# Editing a minibinder against type-4 uracil-DNA glycosylase

The target is a type-4 uracil-DNA glycosylase, a repair enzyme that removes uracil from DNA. The binding site spans helices and loops, with a hydrophobic patch amid charged and polar residues.

Target sequence: MERTDGIDVVECERCPALVDCRSRIVNGHGPVDADVALVGEAPGANEDREGRPFVGRSGDVLDEALGAAGIPRETVRIINCVRCRPPDNRDPHEEELANCRPYLDAEVDAVDPEALVTLGKVPAEHLLDRSVGVTDEAGEVYDARIAGAPRRVVVSVHPAATLYDPSQREALDRALERAADLAGESESGQSRLGEF

Starting binder, 81 residues: GFKEELRKLIEKLEKNIRFLIKAQANLPKHKAELEEAKAAGDEEETALSKQIVNMLINVIKELKELIKDDIIEIKKLIASN

Structure prediction before any mutation:
Amino acid sequence: MERTDGIDVVECERCPALVDCRSRIVNGHGPVDADVALVGEAPGANEDREGRPFVGRSGDVLDEALGAAGIPRETVRIINCVRCRPPDNRDPHEEELANCRPYLDAEVDAVDPEALVTLGKVPAEHLLDRSVGVTDEAGEVYDARIAGAPRRVVVSVHPAATLYDPSQREALDRALERAADLAGESESGQSRLGEF
Amino acid sequence: GFKEELRKLIEKLEKNIRFLIKAQANLPKHKAELEEAKAAGDEEETALSKQIVNMLINVIKELKELIKDDIIEIKKLIASN
């Protein structure tokens, strides 16, 4: 019994453990024509309660980092790999990621962003389809086929990493700055083919 | 050349070791915070603390692999010069 309204999921029961845990489905938020989309892992407790991604303590860090990068939050699309809160905020299982992937793909296709920023290991590995050393690869840009088109993926640390290690903020800042640069290049209507 | 490349690799190794030491020191602090949140019945803080503990466990594992790779790279550079 799955039902969507555009790119928003209204009803879905594909993931029994997540259905049992969640209070609501947390859809993506922000403009549907955004040049930059941020991709997180899953809703946490605050997000599940409020129905919006990245509104808890991790969201506060993200807001501050976006501000420092000169990217107003209202100009970016913020989405998660899964739209339902896992029990105890555990990482989503591979099957849960796969169940929700069609919704993620449809959203990326519809938004058609110039840059996708993966916030943490789970979204990076999910979108790049390989192991990712986030500590080592933060700030790097990779080409990947997502939703049937070539996309540029910027790898970042999860904002929550700054809560245990404030120095991780530098990596978050670098990734957001890189995404803004990529969006600016496309605004001129010129992009280098070798970067795909 | 060789001296510049070796210096860069050693700096990378030293940085990764410092990160590992910091992460290892932070893990018990956040495990303790998790137990305090559970005892207080604070569901929101419990969920956040679980997330942070899991992230620390994963980053420690990743840093150990990175350090291993850094050492291999240094050995290869020395062997080729």

The target's patch comprises His158, Ala160, Ala161, Leu163 and Tyr164, and its charged positions include Arg49, Arg57, Asp88, Asp136 and Asp165. The binder meets them mainly with helix 2, assisted by helix 1. All structures and outcomes here come from computational predictions, not measurements. Edits are always to the binder, and each variant is built on and compared with the current lead, the best design so far.

## Gln24Lys+Leu48Phe

Gln24Lys+Leu48Phe, compared with the starting design, is predicted to enhance affinity. On helix 2, Leu48 rests against the target's Arg57. Phe48 keeps that contact and also reaches target Leu163, which binder Ile52 gives up. Position 24 on helix 1 has no lasting contact either way, so the larger aromatic ring is the likelier contributor, though it isn't tested alone. Both edits carry forward.

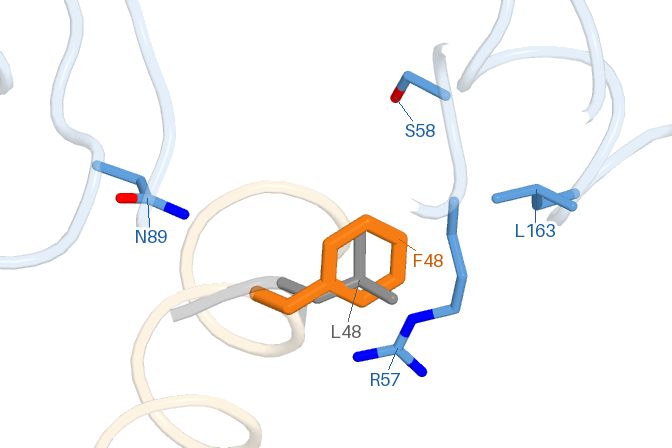
Leu48Phe near target Arg57 and Leu163, with the old side chain gray, the new one orange and target residues blue. In every panel, a dashed line is a polar contact in that particular model; only those that persist from model to model count as bonds in the text.

## Lys12Arg+Leu66Arg

In the prediction, Lys12Arg+Leu66Arg appears to compromise binding. Both original residues engage the target's Asp136, Lys12 through a salt bridge from helix 1 and Leu66 through packing from helix 2. Arg12 loses the bridge, Arg66 only grazes the aspartate, and binder Leu63 leaves target Thr135. Positive charge near an acid is evidently not enough. The current lead stays.

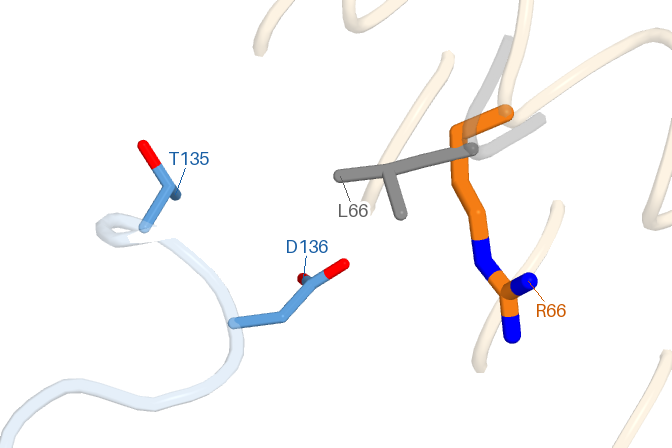
Leu66Arg beside target Thr135 and Asp136.

## Glu44Asp+Ala47Leu

Where Glu44Asp+Ala47Leu is made, predicted affinity drops steeply. On helix 2, the shorter Asp44 still pairs with target Arg49 but no longer reaches target Ala45. Leu47 stays against target Asp88, yet binder Lys50 loses its packing and salt bridge there, and binder Glu62 loses its bridge to target Lys121. Leucine may be crowding the loop. Neither edit is kept.

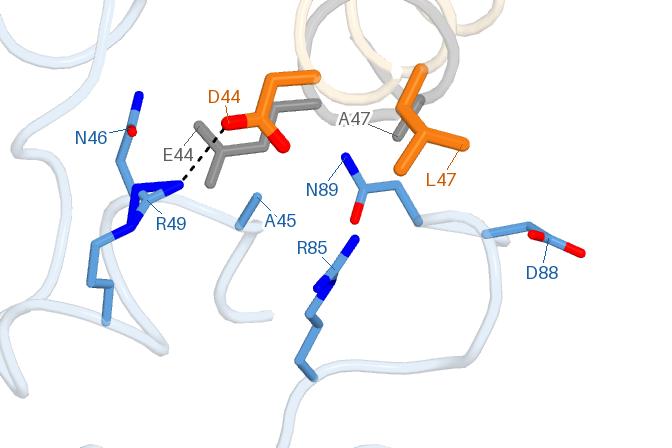
Glu44Asp+Ala47Leu with target Ala45, Arg49 and Asp88.

## Ala47Tyr+Ile52Asn

Ala47Tyr+Ile52Asn greatly weakens predicted binding. In the current lead, Ala47 sits against target Asp88 and Ile52 against target Tyr164. The variant cannot be placed reliably, so its contacts are unknown. A bulky ring by the loop or a polar amide in the hydrophobic patch could each be responsible, and both are discarded.

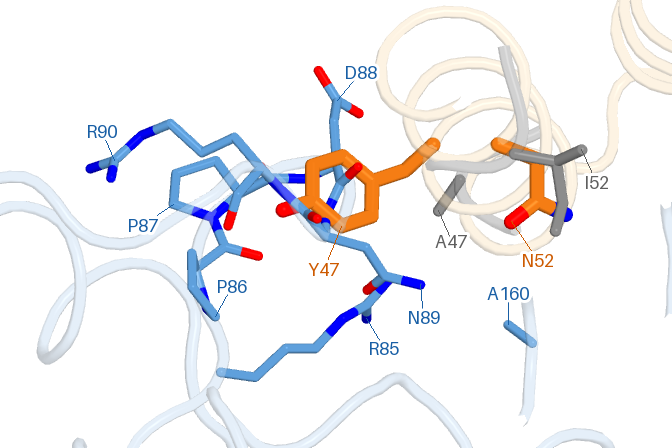
Ala47Tyr+Ile52Asn laid onto the earlier design's pose, near target Asp88, Asn89 and Ala160.

## Glu44Arg+Met55Tyr

Glu44Arg+Met55Tyr is computed to be highly unfavorable for binding. No dependable pose emerges, leaving only the old contacts as a guide. Glu44 pairs with target Arg49, which an arginine would probably repel. Met55, on helix 2, nestles among target His158, Ala160, Ala161 and Tyr164, where a rigid ring may fit less readily than a flexible chain. The current lead is unchanged.

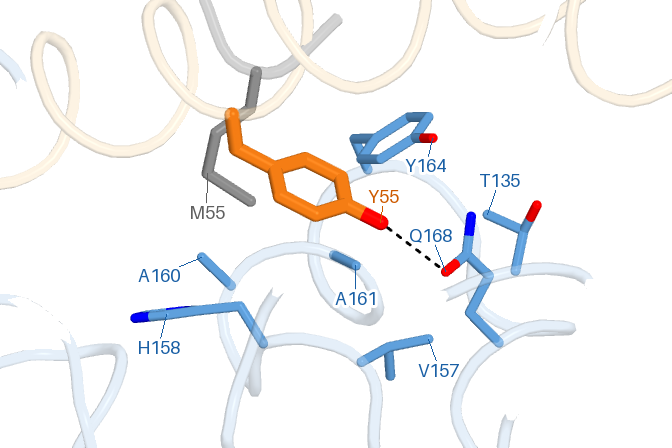
Met55Tyr among target His158, Ala160, Ala161 and Tyr164.

## Met55Val+Leu66Ala

The Met55Val+Leu66Ala form is predicted to perform far worse than the current lead. Its position on the target is uncertain. Both edits shorten side chains, so valine may fall short of the patch that Met55 fills, and alanine may forfeit Leu66's contact with target Asp136. The pair is dropped.

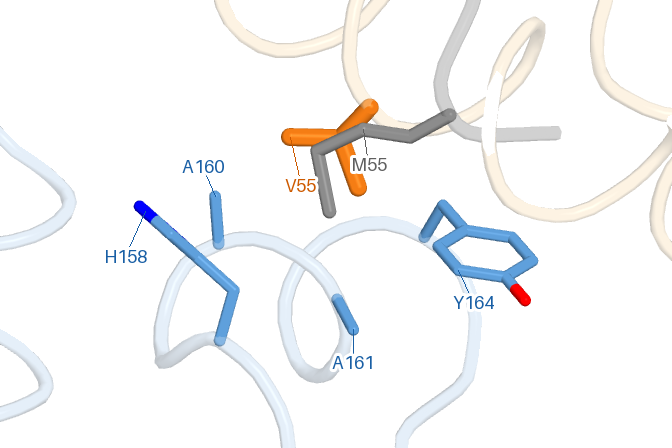
Met55Val with target His158, Ala160, Ala161 and Tyr164.

## Phe19Asp+Leu56Ile

Phe19Asp+Leu56Ile, compared with the current lead, is predicted to enhance affinity. Phe19 on helix 1 leans on target Thr135, whereas Asp19 has no stable partner. Ile56 on helix 2 meets target Tyr164 as leucine does. Binder Glu62 gains a hydrogen bond to the Thr135 backbone while losing its bridge to target Lys121. Removing the ring may let this region settle differently, but the contacts offer no clear explanation. This becomes the current lead.

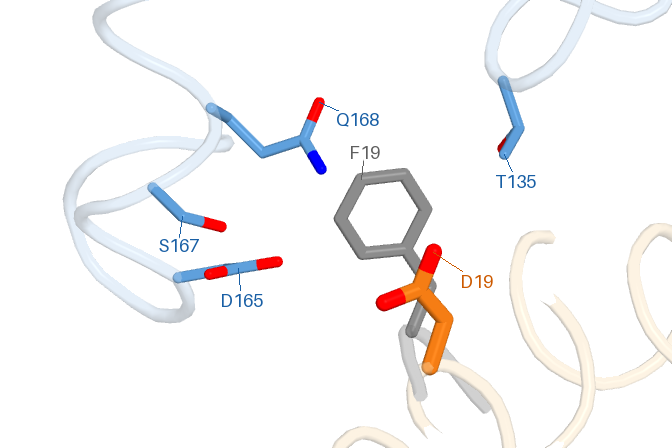
Phe19Asp near target Thr135, Asp165 and Ser167.

## Glu45Trp+Gln51Thr

As modelled, Glu45Trp+Gln51Thr appears to compromise binding severely. On helix 2, Glu45 forms a salt bridge with target Arg57, and tryptophan finds nothing to replace it. Gln51 lies against target Asn89, which the shorter threonine hardly reaches, and binder Ala47 comes away from target Asp88. Either the lost charge pair or the looser hold on the loop could matter. Both edits are set aside.

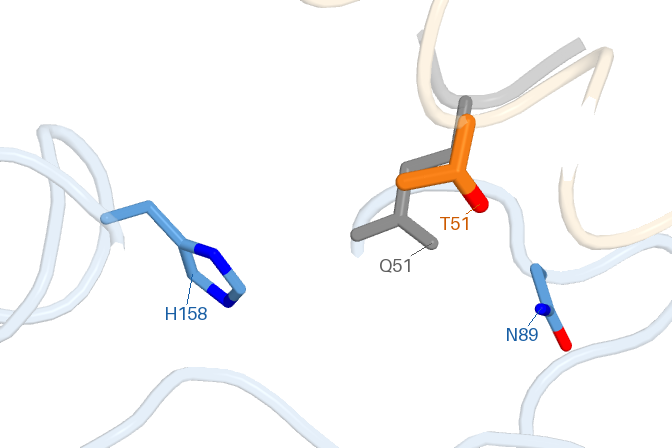
Gln51Thr with target Asn89 and His158.

## Glu62Asp+Leu66Ile

Where Glu62Asp+Leu66Ile is made, predicted affinity is roughly preserved. Glu62 on helix 2 hydrogen-bonds to the target's backbone from Val134 to Asp136 and to the Thr135 side chain. Asp62 exchanges this network for a salt bridge to target Lys121, which may compensate, while Ile66 maintains the contact with Asp136. With no clear gain, the current lead stays.

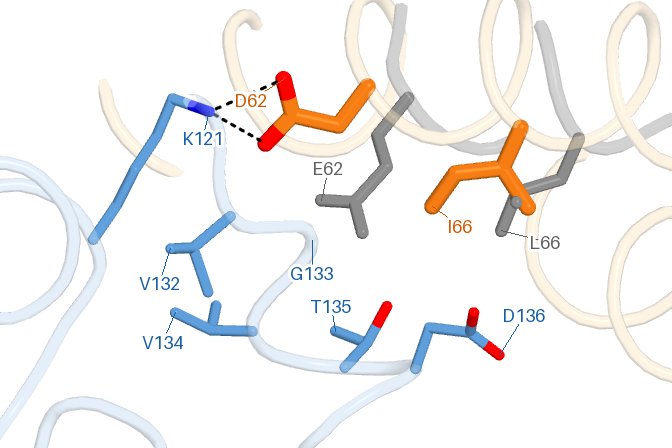
Glu62Asp+Leu66Ile beside target Lys121, Val134, Thr135 and Asp136.

## Glu45Lys+Phe48Trp

Glu45Lys+Phe48Trp sharply weakens computed binding. Both original residues contact target Arg57, and Phe48 also touches target Leu163. The variant has no trustworthy pose to inspect, but lysine would set like charges together, and tryptophan may be too large for the space. Neither carries forward.

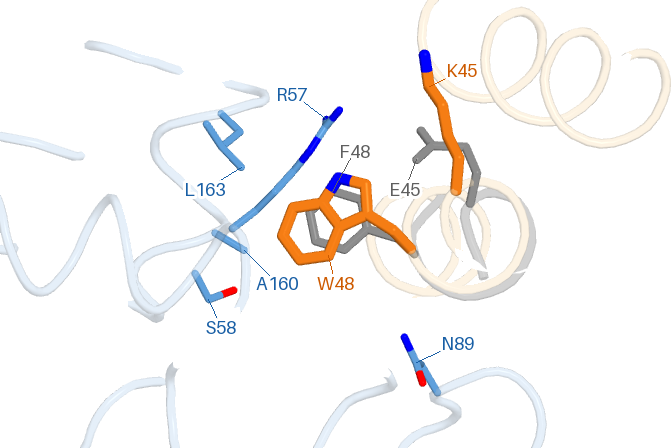
Glu45Lys+Phe48Trp near target Arg57 and Leu163.

## Ala47Leu+Met55Trp

Ala47Leu+Met55Trp is predicted to be very unfavorable for binding. It adds bulk where Ala47 meets target Asp88 and Asn89 and where Met55 enters the hydrophobic patch. Overfilling either spot could hold helix 2 off the surface, although the modelled complex is too uncertain to show this. The variant is rejected.

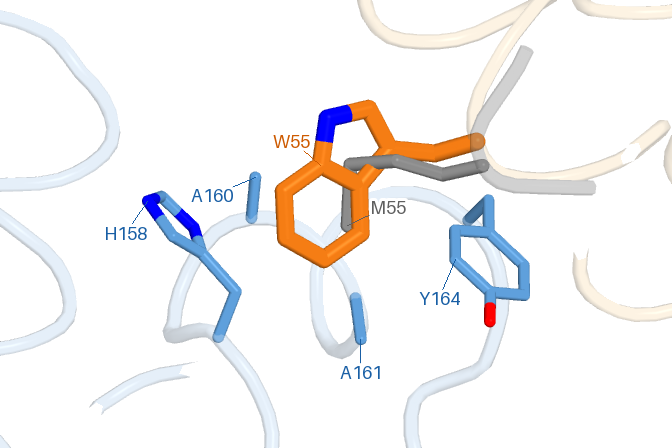
Met55Trp among target His158, Ala160, Ala161 and Tyr164.

## Lys12Ile+Glu45Arg

The Lys12Ile+Glu45Arg form is expected to bind far worse than the current lead. Neither new side chain holds a target contact. By now Lys12 only brushes target Asp136, whereas Glu45 has a salt bridge with target Arg57 to lose. That makes the charge reversal the stronger suspect, without isolating it. The current lead stands.

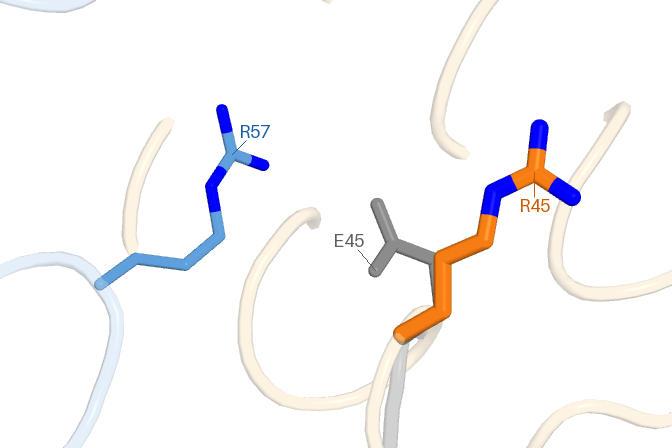
Glu45Arg beside target Arg57.

## Glu45Asp+Ala47Val

Glu45Asp+Ala47Val, compared with the current lead, is predicted to reduce affinity greatly. Asp45 retains the bridge to target Arg57, while Val47 keeps target Asn89 but loses Asp88. Binder Glu44, Lys50 and Gln51 all lose packing, although Ile52 gains target Ala160. The branched valine may wedge the helix away from the loop, or the shorter acid may pull it out of position. Both are dropped.

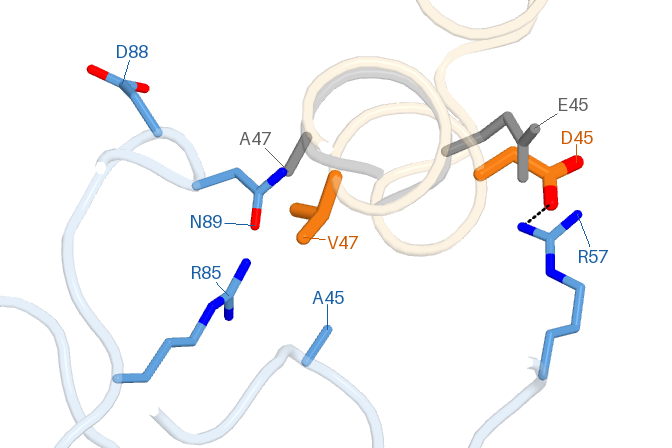
Glu45Asp+Ala47Val with target Arg57, Asp88 and Asn89.

## Asn16His+His30Phe

In the prediction, Asn16His+His30Phe appears to boost binding. Both positions lie on helix 1. Asn16 has no regular partner, but His16 lies against target Asp136 and hydrogen-bonds to it. Phe30 keeps histidine's contact with target Tyr164 while offering a more hydrophobic ring. Either change could help, and both join the current lead.

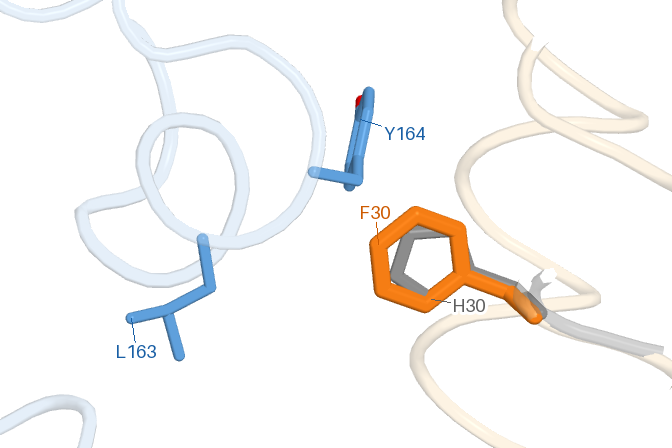
His30Phe next to target Leu163 and Tyr164.

## Ala47Asp+Leu66His

Where Ala47Asp+Leu66His is made, modelled affinity falls. Asp47 gains a salt bridge to target Arg85 and hydrogen bonds to target Ala45 and Asn89, and further polar contacts form elsewhere. However, His66 abandons leucine's packing against target Thr135 and Asp136 and merely skims Gly133, while binder Glu44, Gln51 and Glu62 also lose packing. The new polar pairs may not repay these losses and the cost of shedding water. Neither edit is retained.

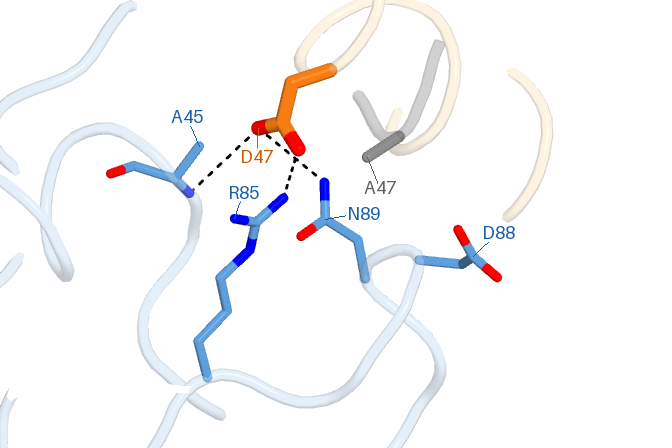
Ala47Asp among target Ala45, Arg85, Asp88 and Asn89.

## Phe30Leu+Phe48Tyr

Phe30Leu+Phe48Tyr weakens predicted binding by a wide margin. Leu30 still touches target Tyr164, though without an aromatic face. Tyr48 keeps target Arg57 but loses Leu163, perhaps because its hydroxyl suits that nonpolar neighbor poorly. The effects cannot be separated, and both phenylalanines stay.

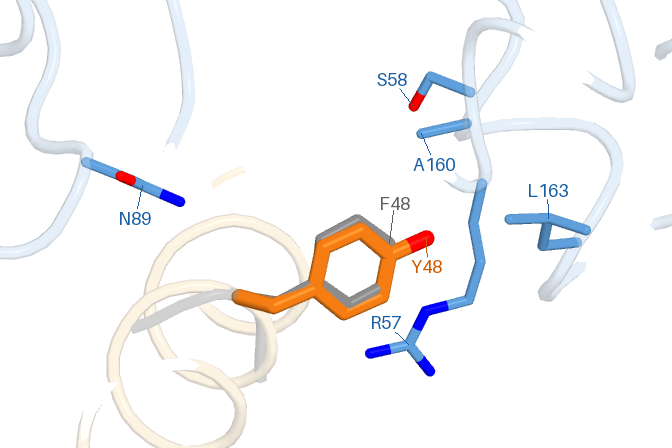
Phe48Tyr near target Arg57 and Leu163.

## Lys22Tyr+Glu62Thr

Lys22Tyr+Glu62Thr is computed to be unfavorable for binding. On helix 1, Tyr22 still rests on target Asp165 but lacks lysine's salt bridge to it and hydrogen bond to target Ser167. Thr62 scarcely reaches target Lys121, losing the bridge that Glu62 has regained there along with the hydrogen bonds to target Val134 and Thr135. Losing either long, charged side chain could explain the decline. The current lead remains.

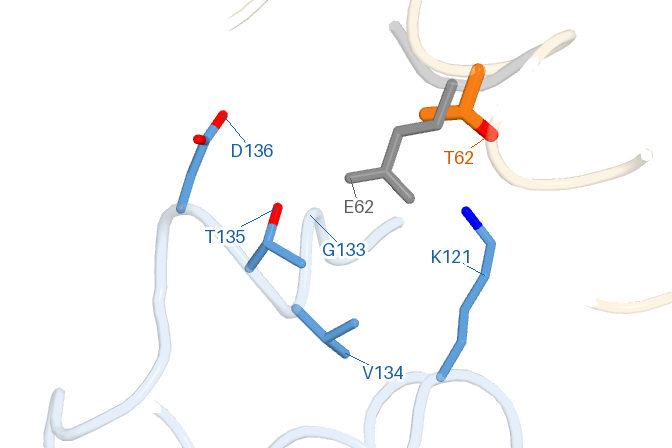
Glu62Thr with target Lys121, Val134 and Thr135.

## The final design

The best design overall carries Asn16His+Phe19Asp+Gln24Lys+His30Phe+Leu48Phe+Leu56Ile. It is predicted to bind far better than the starting design, and its interface is modelled with confidence.

Final sequence: GFKEELRKLIEKLEKHIRDLIKAKANLPKFKAELEEAKAAGDEEETAFSKQIVNMIINVIKELKELIKDDIIEIKKLIASN

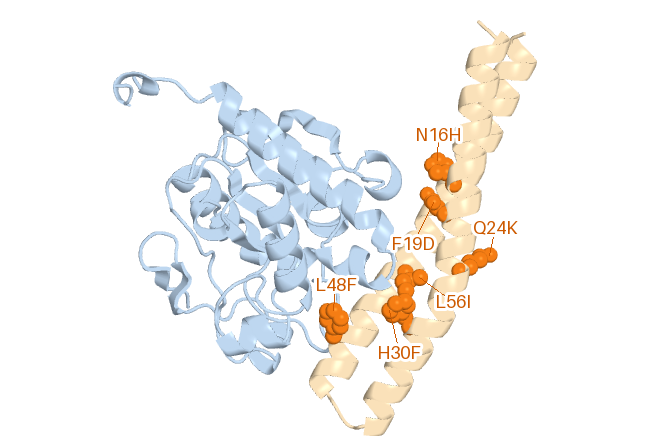
The final complex, with the target pale blue, the binder pale orange and side chains that differ from the start as orange spheres.

## What this target wants from a binder

Because the edits come in pairs, preferences at single positions are inferences. The predictions favor a nonpolar center, with flexible Met55 in the target's hydrophobic patch, Phe30, Ile52 and Ile56 around target Tyr164, and Phe48 spanning target Arg57 and Leu163.

Around that center, they favor complementary charges: binder Glu44 and Glu45 for target Arg49 and Arg57, and binder Lys50 and Lys22 for target Asp88 and Asp165. Small Ala47 and longer, polar Gln51 suit the target's loop at Asn89. Near target Asp136, the favored set is a hydrogen-bonding His16, leucine or isoleucine at 66, and an acid at 62 that reaches the target's backbone or Lys121.

The predictions argue against enlarging Ala47, replacing Met55 with a ring or a short branch, placing positive charge at binder positions 44 or 45, putting tyrosine or tryptophan at 48, or making 66 polar. Extra polar contacts do not guarantee better predicted binding when existing packing is lost along the way.